# Reading a minibinder's interface with dihydrofolate reductase

A phenylalanine on a helix of the target, dihydrofolate reductase, sits at the centre of this site, with hydrophobic neighbours beside it and positively charged side chains along the rim. A 63-residue helical minibinder lies across it. All structures and binding outcomes here are computed, and none is measured.

Target sequence: MARRIGMIVAISPEGVIGVDGKIPWHYSGDFKRFKALTMGGTLIMGRNTWASIGRPLPGRRNVVVTSHPEQVKHPDVECFADLDAAVASCENDGCEGGIWLIGGAGIYHAGMEIADFIDVTYAPDHIKVEGAVRFPEIDETIWERGELHSIEGEPALKQATFTRRKNT

Starting binder: QSKTKEELEELFDLMEDVDPDADNKSYEEMVERAKKSLLGNHILKDLYENKEAFIAYLKERQQ

Computed backbone of the complex, before any changes:
Amino acid sequence: MARRIGMIVAISPEGVIGVDGKIPWHYSGDFKRFKALTMGGTLIMGRNTWASIGRPLPGRRNVVVTSHPEQVKHPDVECFADLDAAVASCENDGCEGGIWLIGGAGIYHAGMEIADFIDVTYAPDHIKVEGAVRFPEIDETIWERGELHSIEGEPALKQATFTRRKNT
Amino acid sequence: QSKTKEELEELFDLMEDVDPDADNKSYEEMVERAKKSLLGNHILKDLYENKEAFIAYLKERQQ
């Protein structure tokens, strides 16, 4: 049974995912949801996202895509040179949970080619800052947005899951 | 008015996701770690707004 590959992200109305290596809002319920969805699975991230998280997330396999594995010195973190290699490593890794692409922008860009779905949380906070990092444009001729859902304990947030459209 | 014990436990559980060694840290150390973490930024507001209750919870937890 093939494990599904999901991208998971929270974005501003402008599509912003980060400013200066930080998430520019405070929604504990979004973090709670992220933890619940990813527990028991594999997290794949870029080096800058790893540096920003700073420690391996417990209960999940932590994978970093980097050409500089010497900059990731933690016994519980595995490194791969590119996203395809990281995903291939999941074939027999003993994890039954999902494969989750958790950022940053480079990982999301590469993930557009291989992800089975995109789990998007919409934050209402407008971010109008030069140099803000954005999630790649979701081409809605390829991706279909599902229904909007509320997130428990976070009335300001909405969530939708994008899946690939059938051939048109 | 104040968070329930269950809600404070949930906040601590998120803090443990940010920092697996959270059980060995003071409130101030937890806040400093959360400030430096991408995911920790999500819980900073709750940490600040519930400081006294959370510190009391930590003392009960740590005996």

Each design adds mutations to the current lead, which is at first the starting binder.

## The edges of the site and the first helix

What is the expected binding outcome of P20E with N41Q? Probably much improved binding. The binder's loop residue Pro20 rests against target Arg55 and Pro58, whereas Glu20 keeps the Arg55 contact and adds a salt bridge to it. Binder Asp19 loses its own bridge to that arginine, and binder Lys25 no longer holds a like charge nearby. In helix 3, Gln41 trades a hydrogen bond to the backbone of target Ile23 for packing against Lys22. Better charge pairing may help, but neither mutation can be credited alone. Both carry forward.

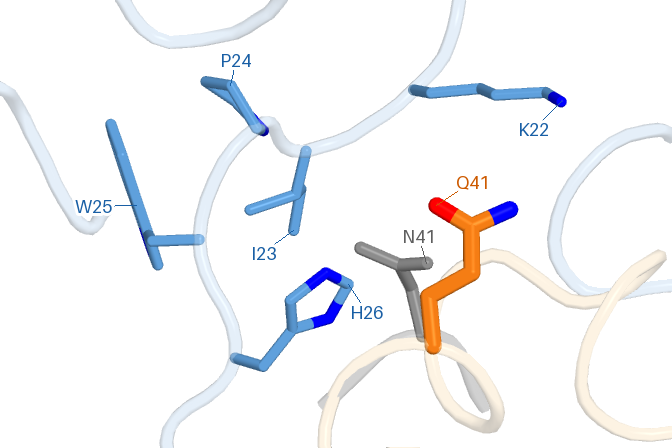
N41Q beside target Lys22, Ile23 and His26, with the old side chain gray, the new one orange and target residues blue. In every panel, a dashed line is a polar contact in that particular model; the text follows the consensus of the predictions, so the two can differ.

How does L14Y affect the thermodynamic favourability of binding? It is predicted to fall sharply. Leu14, in the binder's first helix, lies against target Phe31 and Lys32. With tyrosine there, the binder cannot be placed reliably, which suggests that the larger ring does not fit.

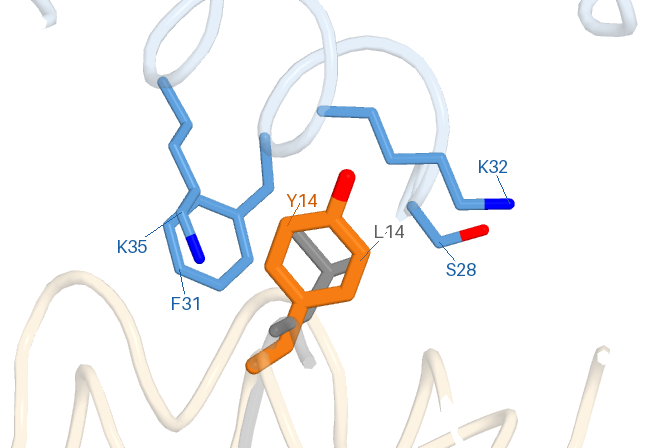
L14Y among target Ser28, Phe31, Lys32 and Lys35.

Would L14F with E16P strengthen the binder's grip? No, the predicted grip is far weaker, and no dependable bound arrangement emerges. Phenylalanine again puts a ring in place of Leu14. Binder Glu16 hydrogen-bonds through its backbone to target Arg55, and proline could distort that stretch of helix. Either change might be responsible.

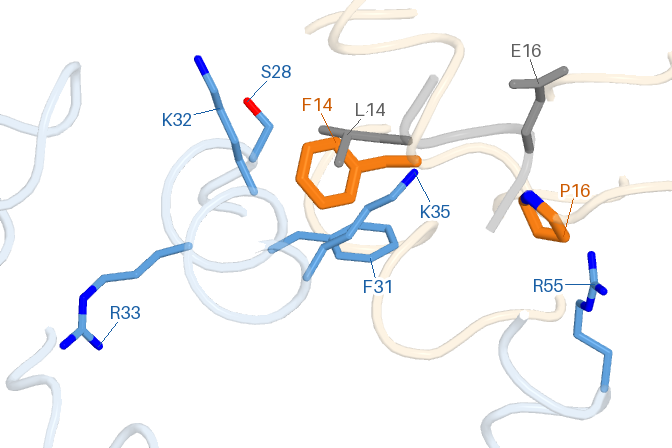
L14F and E16P overlaid on the earlier design's pose, near target Phe31, Lys32 and Arg55.

## The third helix and the contacts near target Arg55

What would you expect from applying L39F and I43V? Expect weaker binding. In binder helix 3, Phe39 touches the same target residues as leucine does: Phe31, Phe34, Ile53 and Leu57. Val43 likewise keeps target Ser28 and Phe31, although binder His42 loses a hydrogen bond to target Asp30. The packing partners are unchanged, so a poorer fit of shape at either position is plausible.

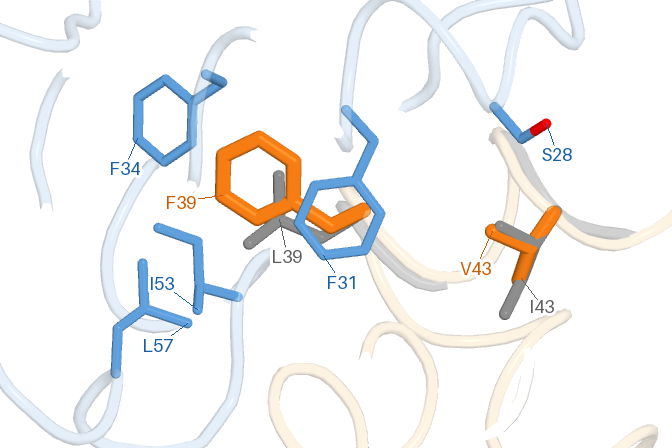
L39F and I43V with target Ser28, Phe31, Phe34, Ile53 and Leu57.

Would D19M make the binder better? Probably, yes: predicted binding improves, and this design becomes the current lead. Binder Asp19 only grazes target Arg55, while Met19 hydrogen-bonds to it through the backbone. Binder Glu20 loses its salt bridge to that arginine, among other lost contacts. Since the new bond uses the main chain, methionine may act by changing how the loop sits.

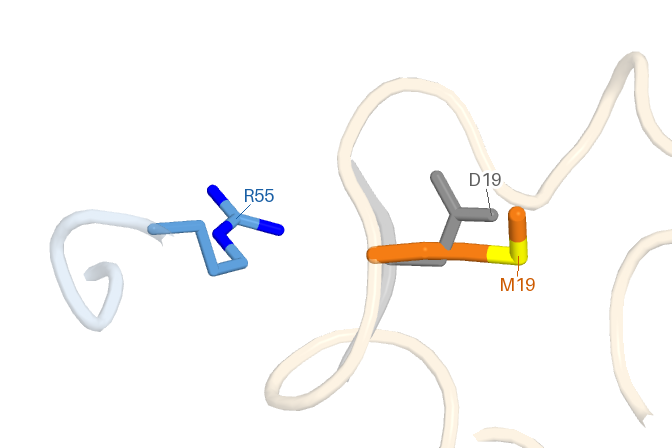
D19M beside target Arg55.

In the model, does L38K tighten or loosen the complex? It loosens it greatly, leaving no trustworthy placement. Leu38, in binder helix 3, nestles against target Ile23, Ser52 and Ile53, and its backbone hydrogen-bonds to that of Ser52. Lysine probably pays heavily for bringing a charge into this largely nonpolar patch.

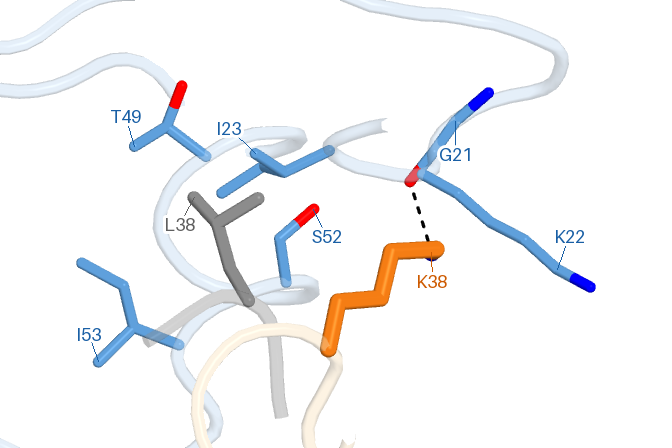
L38K near target Lys22, Ile23, Ser52 and Ile53.

What binding outcome is expected for D17Y with L38H? Probably greatly diminished binding, with the bound position uncertain. Binder Asp17 packs against target Phe31, Lys35 and Leu57 and forms salt bridges with Lys35 and Arg60. Tyrosine gives up that charge, while histidine makes binder position 38 more polar. Their effects cannot be separated here.

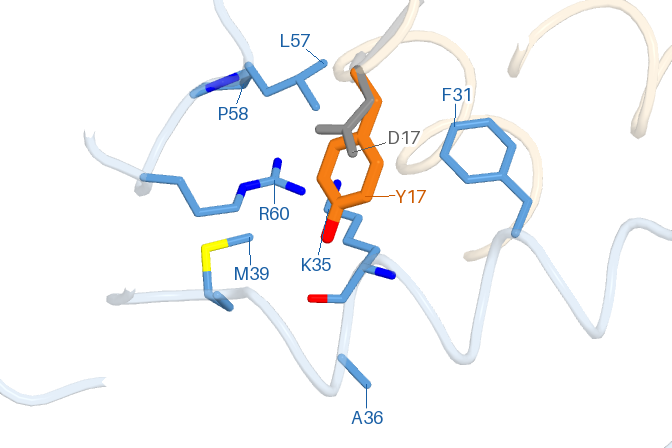
D17Y overlaid on the earlier design's pose, near target Phe31, Lys35, Leu57 and Arg60.

## The chain ends and the face around target Phe31

How do K3M and Q62R affect the favourability of binding? It goes up in the prediction, and both mutations join the current lead. They lie near opposite ends of the binder chain, and neither position touches the target consistently before or after. The contacts do not explain this gain.

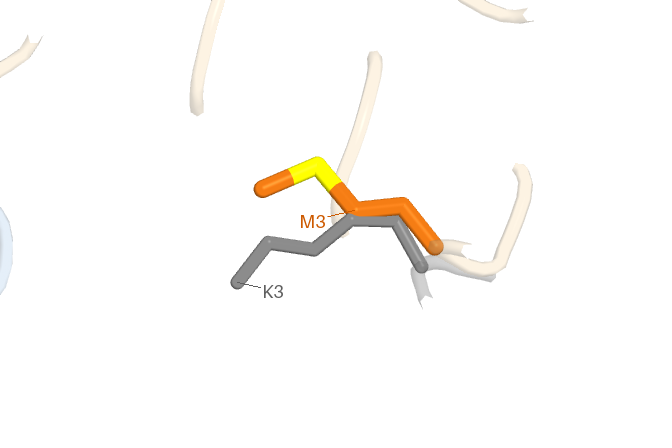
K3M, with no target residue close enough to be drawn.

Would I43Q strengthen the binder's hold on the target? No, the modelled hold is much weaker. Gln43 still meets target Ser28 and Phe31, but brings a polar amide to an aromatic surface that isoleucine covers with hydrocarbon. Elsewhere, binder Asp17, Glu20 and Arg33 lose packing against target Leu57, Arg55 and Gly54, respectively. Touching the same neighbours is apparently not enough when the chemistry differs.

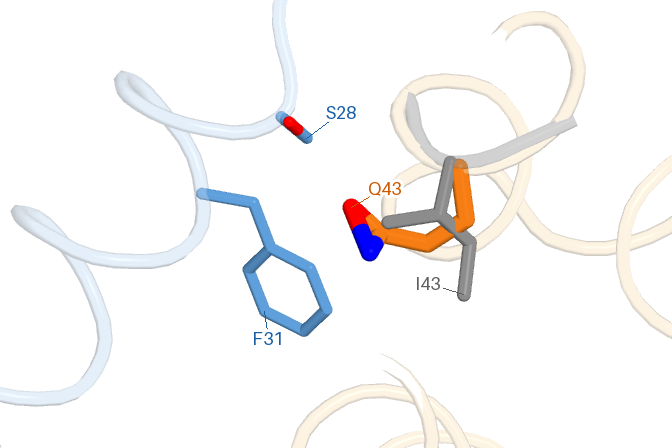
I43Q beside target Ser28 and Phe31.

What would you expect if the binder carried L39K and D46L? Expect far weaker binding, with no well-defined complex. Lysine would put a charge into the hydrophobic pocket around binder Leu39. Further along helix 3, leucine cannot reproduce the hydrogen bond from Asp46 to target Ser28. Both changes could contribute.

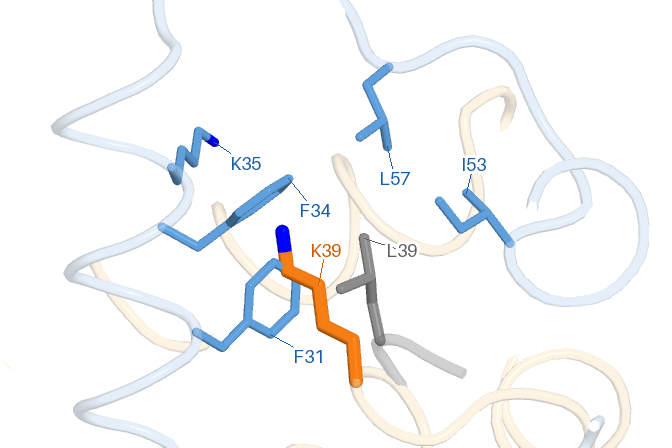
L39K overlaid on the earlier design's pose, among target Phe31, Phe34, Ile53 and Leu57.

Would L14A with E20Q improve the binder? Probably not; it looks far worse, and the model finds no reliable placement. Alanine removes most of the side chain that Leu14 lays against target Phe31 and Lys32. Glutamine neutralises binder Glu20, which packs against target Arg55 and hydrogen-bonds to His74. Lost packing is a plausible cause, though this pair does not isolate it.

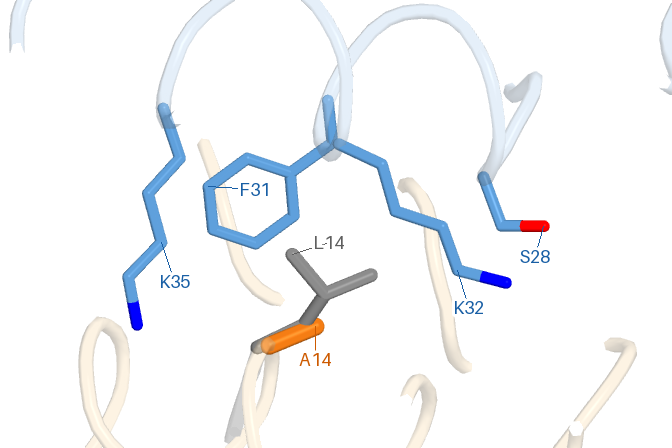
L14A near target Ser28, Phe31, Lys32 and Lys35.

## The binder's loops and the length of helix 3

Does M19D tighten or loosen the modelled complex? It loosens it. Restoring aspartate removes the backbone hydrogen bond to target Arg55 and leaves only a glancing contact. Binder Glu20 regains its salt bridge to that arginine, yet the design is worse. This mirrors D19M and suggests that the loop's placement matters more than that bridge.

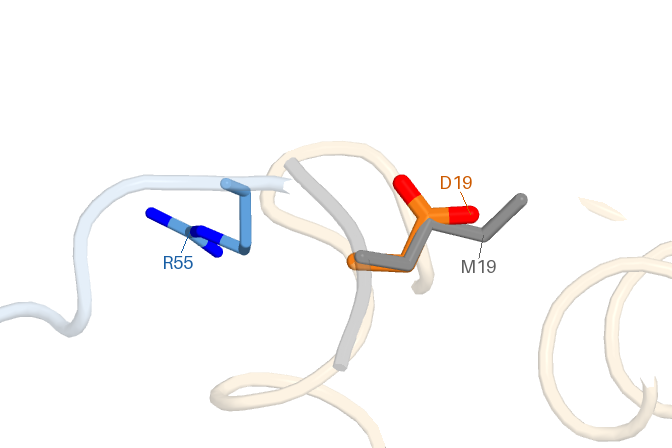
M19D beside target Arg55.

What is the expected outcome of E20F with L39H? Probably much diminished binding. Binder Phe20 scarcely reaches target Arg55 and lacks glutamate's hydrogen bond to His74. Binder His39 keeps target Phe31, Phe34 and Ile53 but loses Leu57. A polar ring in the pocket, a looser rim, or both could account for the result.

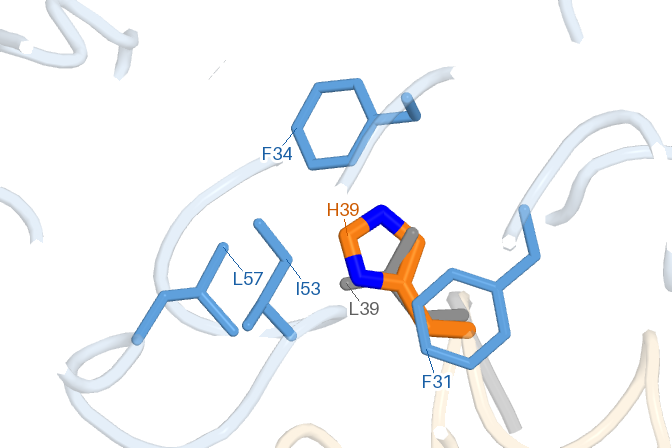
L39H among target Phe31, Phe34, Ile53 and Leu57.

How does the favourability of binding respond to L14G with Q41I? It drops steeply in the prediction, and the binder's position becomes uncertain. Glycine removes Leu14's packing and may destabilise helix 1. Isoleucine replaces binder Gln41, which leans on target Lys22 and bonds through its backbone to His26. The result fits the other position 14 designs, but Q41I may share the blame.

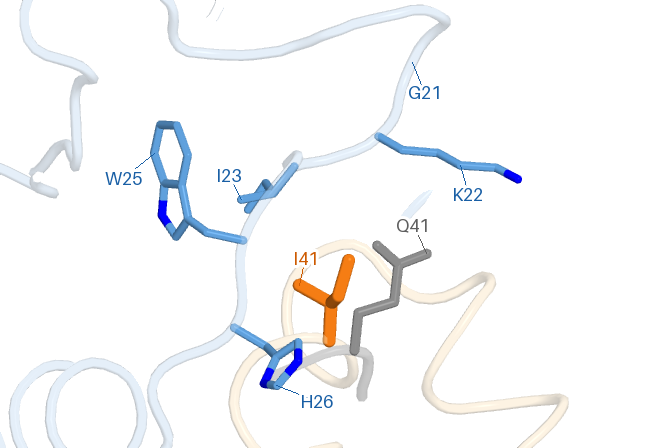
Q41I near target Lys22, Ile23 and His26.

Would S37V with L39E strengthen the grip? No, it is predicted to be far weaker, with no convincing bound structure. The binder's loop residue Ser37 only brushes target Ser52 and Ile53, whereas Leu39 occupies the hydrophobic pocket. Burying glutamate's charge seems the likelier problem, although an effect of valine on the loop cannot be excluded.

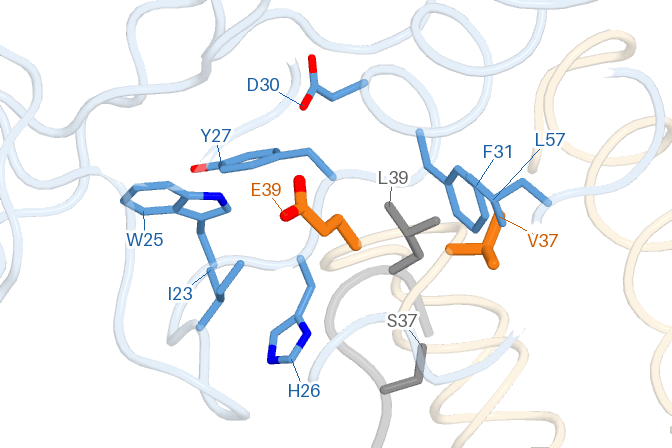
L39E and S37V overlaid on the earlier design's pose, with target Ile23, Tyr27, Asp30 and Phe31.

What would you expect from L38K now that the current lead carries Met3 and Arg62? Expect much weaker binding again, without a reliable placement. Those distant mutations evidently do not offset replacing the leucine that lies against target Ile23, Ser52 and Ile53.

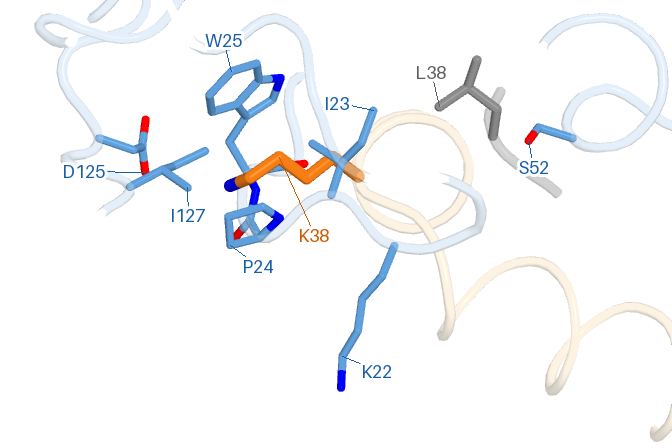
L38K overlaid on the earlier design's pose, near target Lys22, Ile23 and Ser52.

Would D46G make the binder better? Probably not; predicted binding is far worse, and no clear complex emerges. Glycine removes the carboxylate that hydrogen-bonds to target Ser28, and it also tends to weaken helices. The cause could be the lost bond, a less stable helix 3, or both.

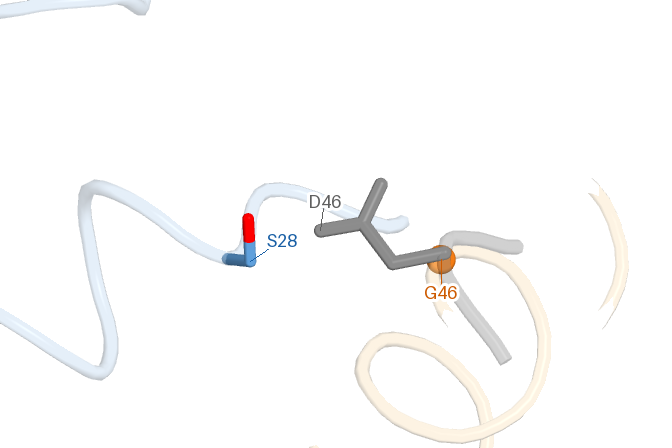
D46G overlaid on the earlier design's pose, with target Ser28.

## The whole interface

The best design overall carries K3M, D19M, P20E, N41Q and Q62R. It is predicted to bind far better than the starting binder, and its interface is modelled with confidence.

Final sequence: QSMTKEELEELFDLMEDVMEDADNKSYEEMVERAKKSLLGQHILKDLYENKEAFIAYLKERRQ

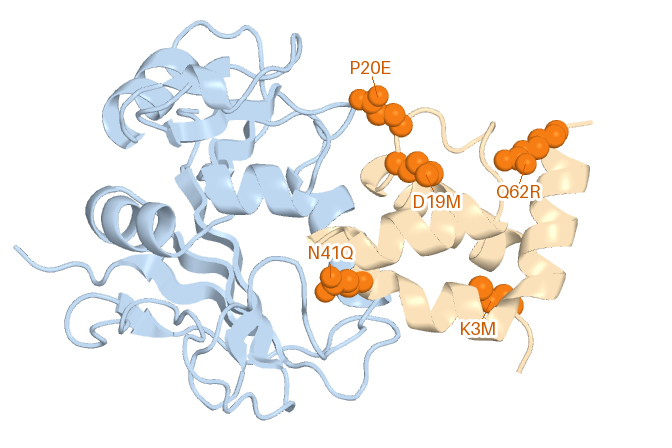
The final complex, with the target pale blue, the binder pale orange and side chains that differ from the start as orange spheres.

The predictions favour aliphatic side chains at the centre of this interface. Binder Leu14, Leu39 and Ile43 surround target Phe31, while binder Leu38 covers target Ile23 and Ile53. Every design that alters one of them fares worse. Single mutations support this at positions 14, 38 and 43, whereas the evidence for position 39 comes only from pairs.

Around that centre, the predictions favour binder Asp46 facing target Ser28, and methionine over aspartate at binder position 19, whose backbone meets target Arg55. The best design also pairs binder Asp17 with target Lys35 and Arg60 and keeps binder Glu20 and Gln41 at the edges, though none of these is tested alone. The changes to avoid are charged or polar groups in the hydrophobic centre, rings or much smaller side chains in place of its leucines, and glycine in the contacting helices.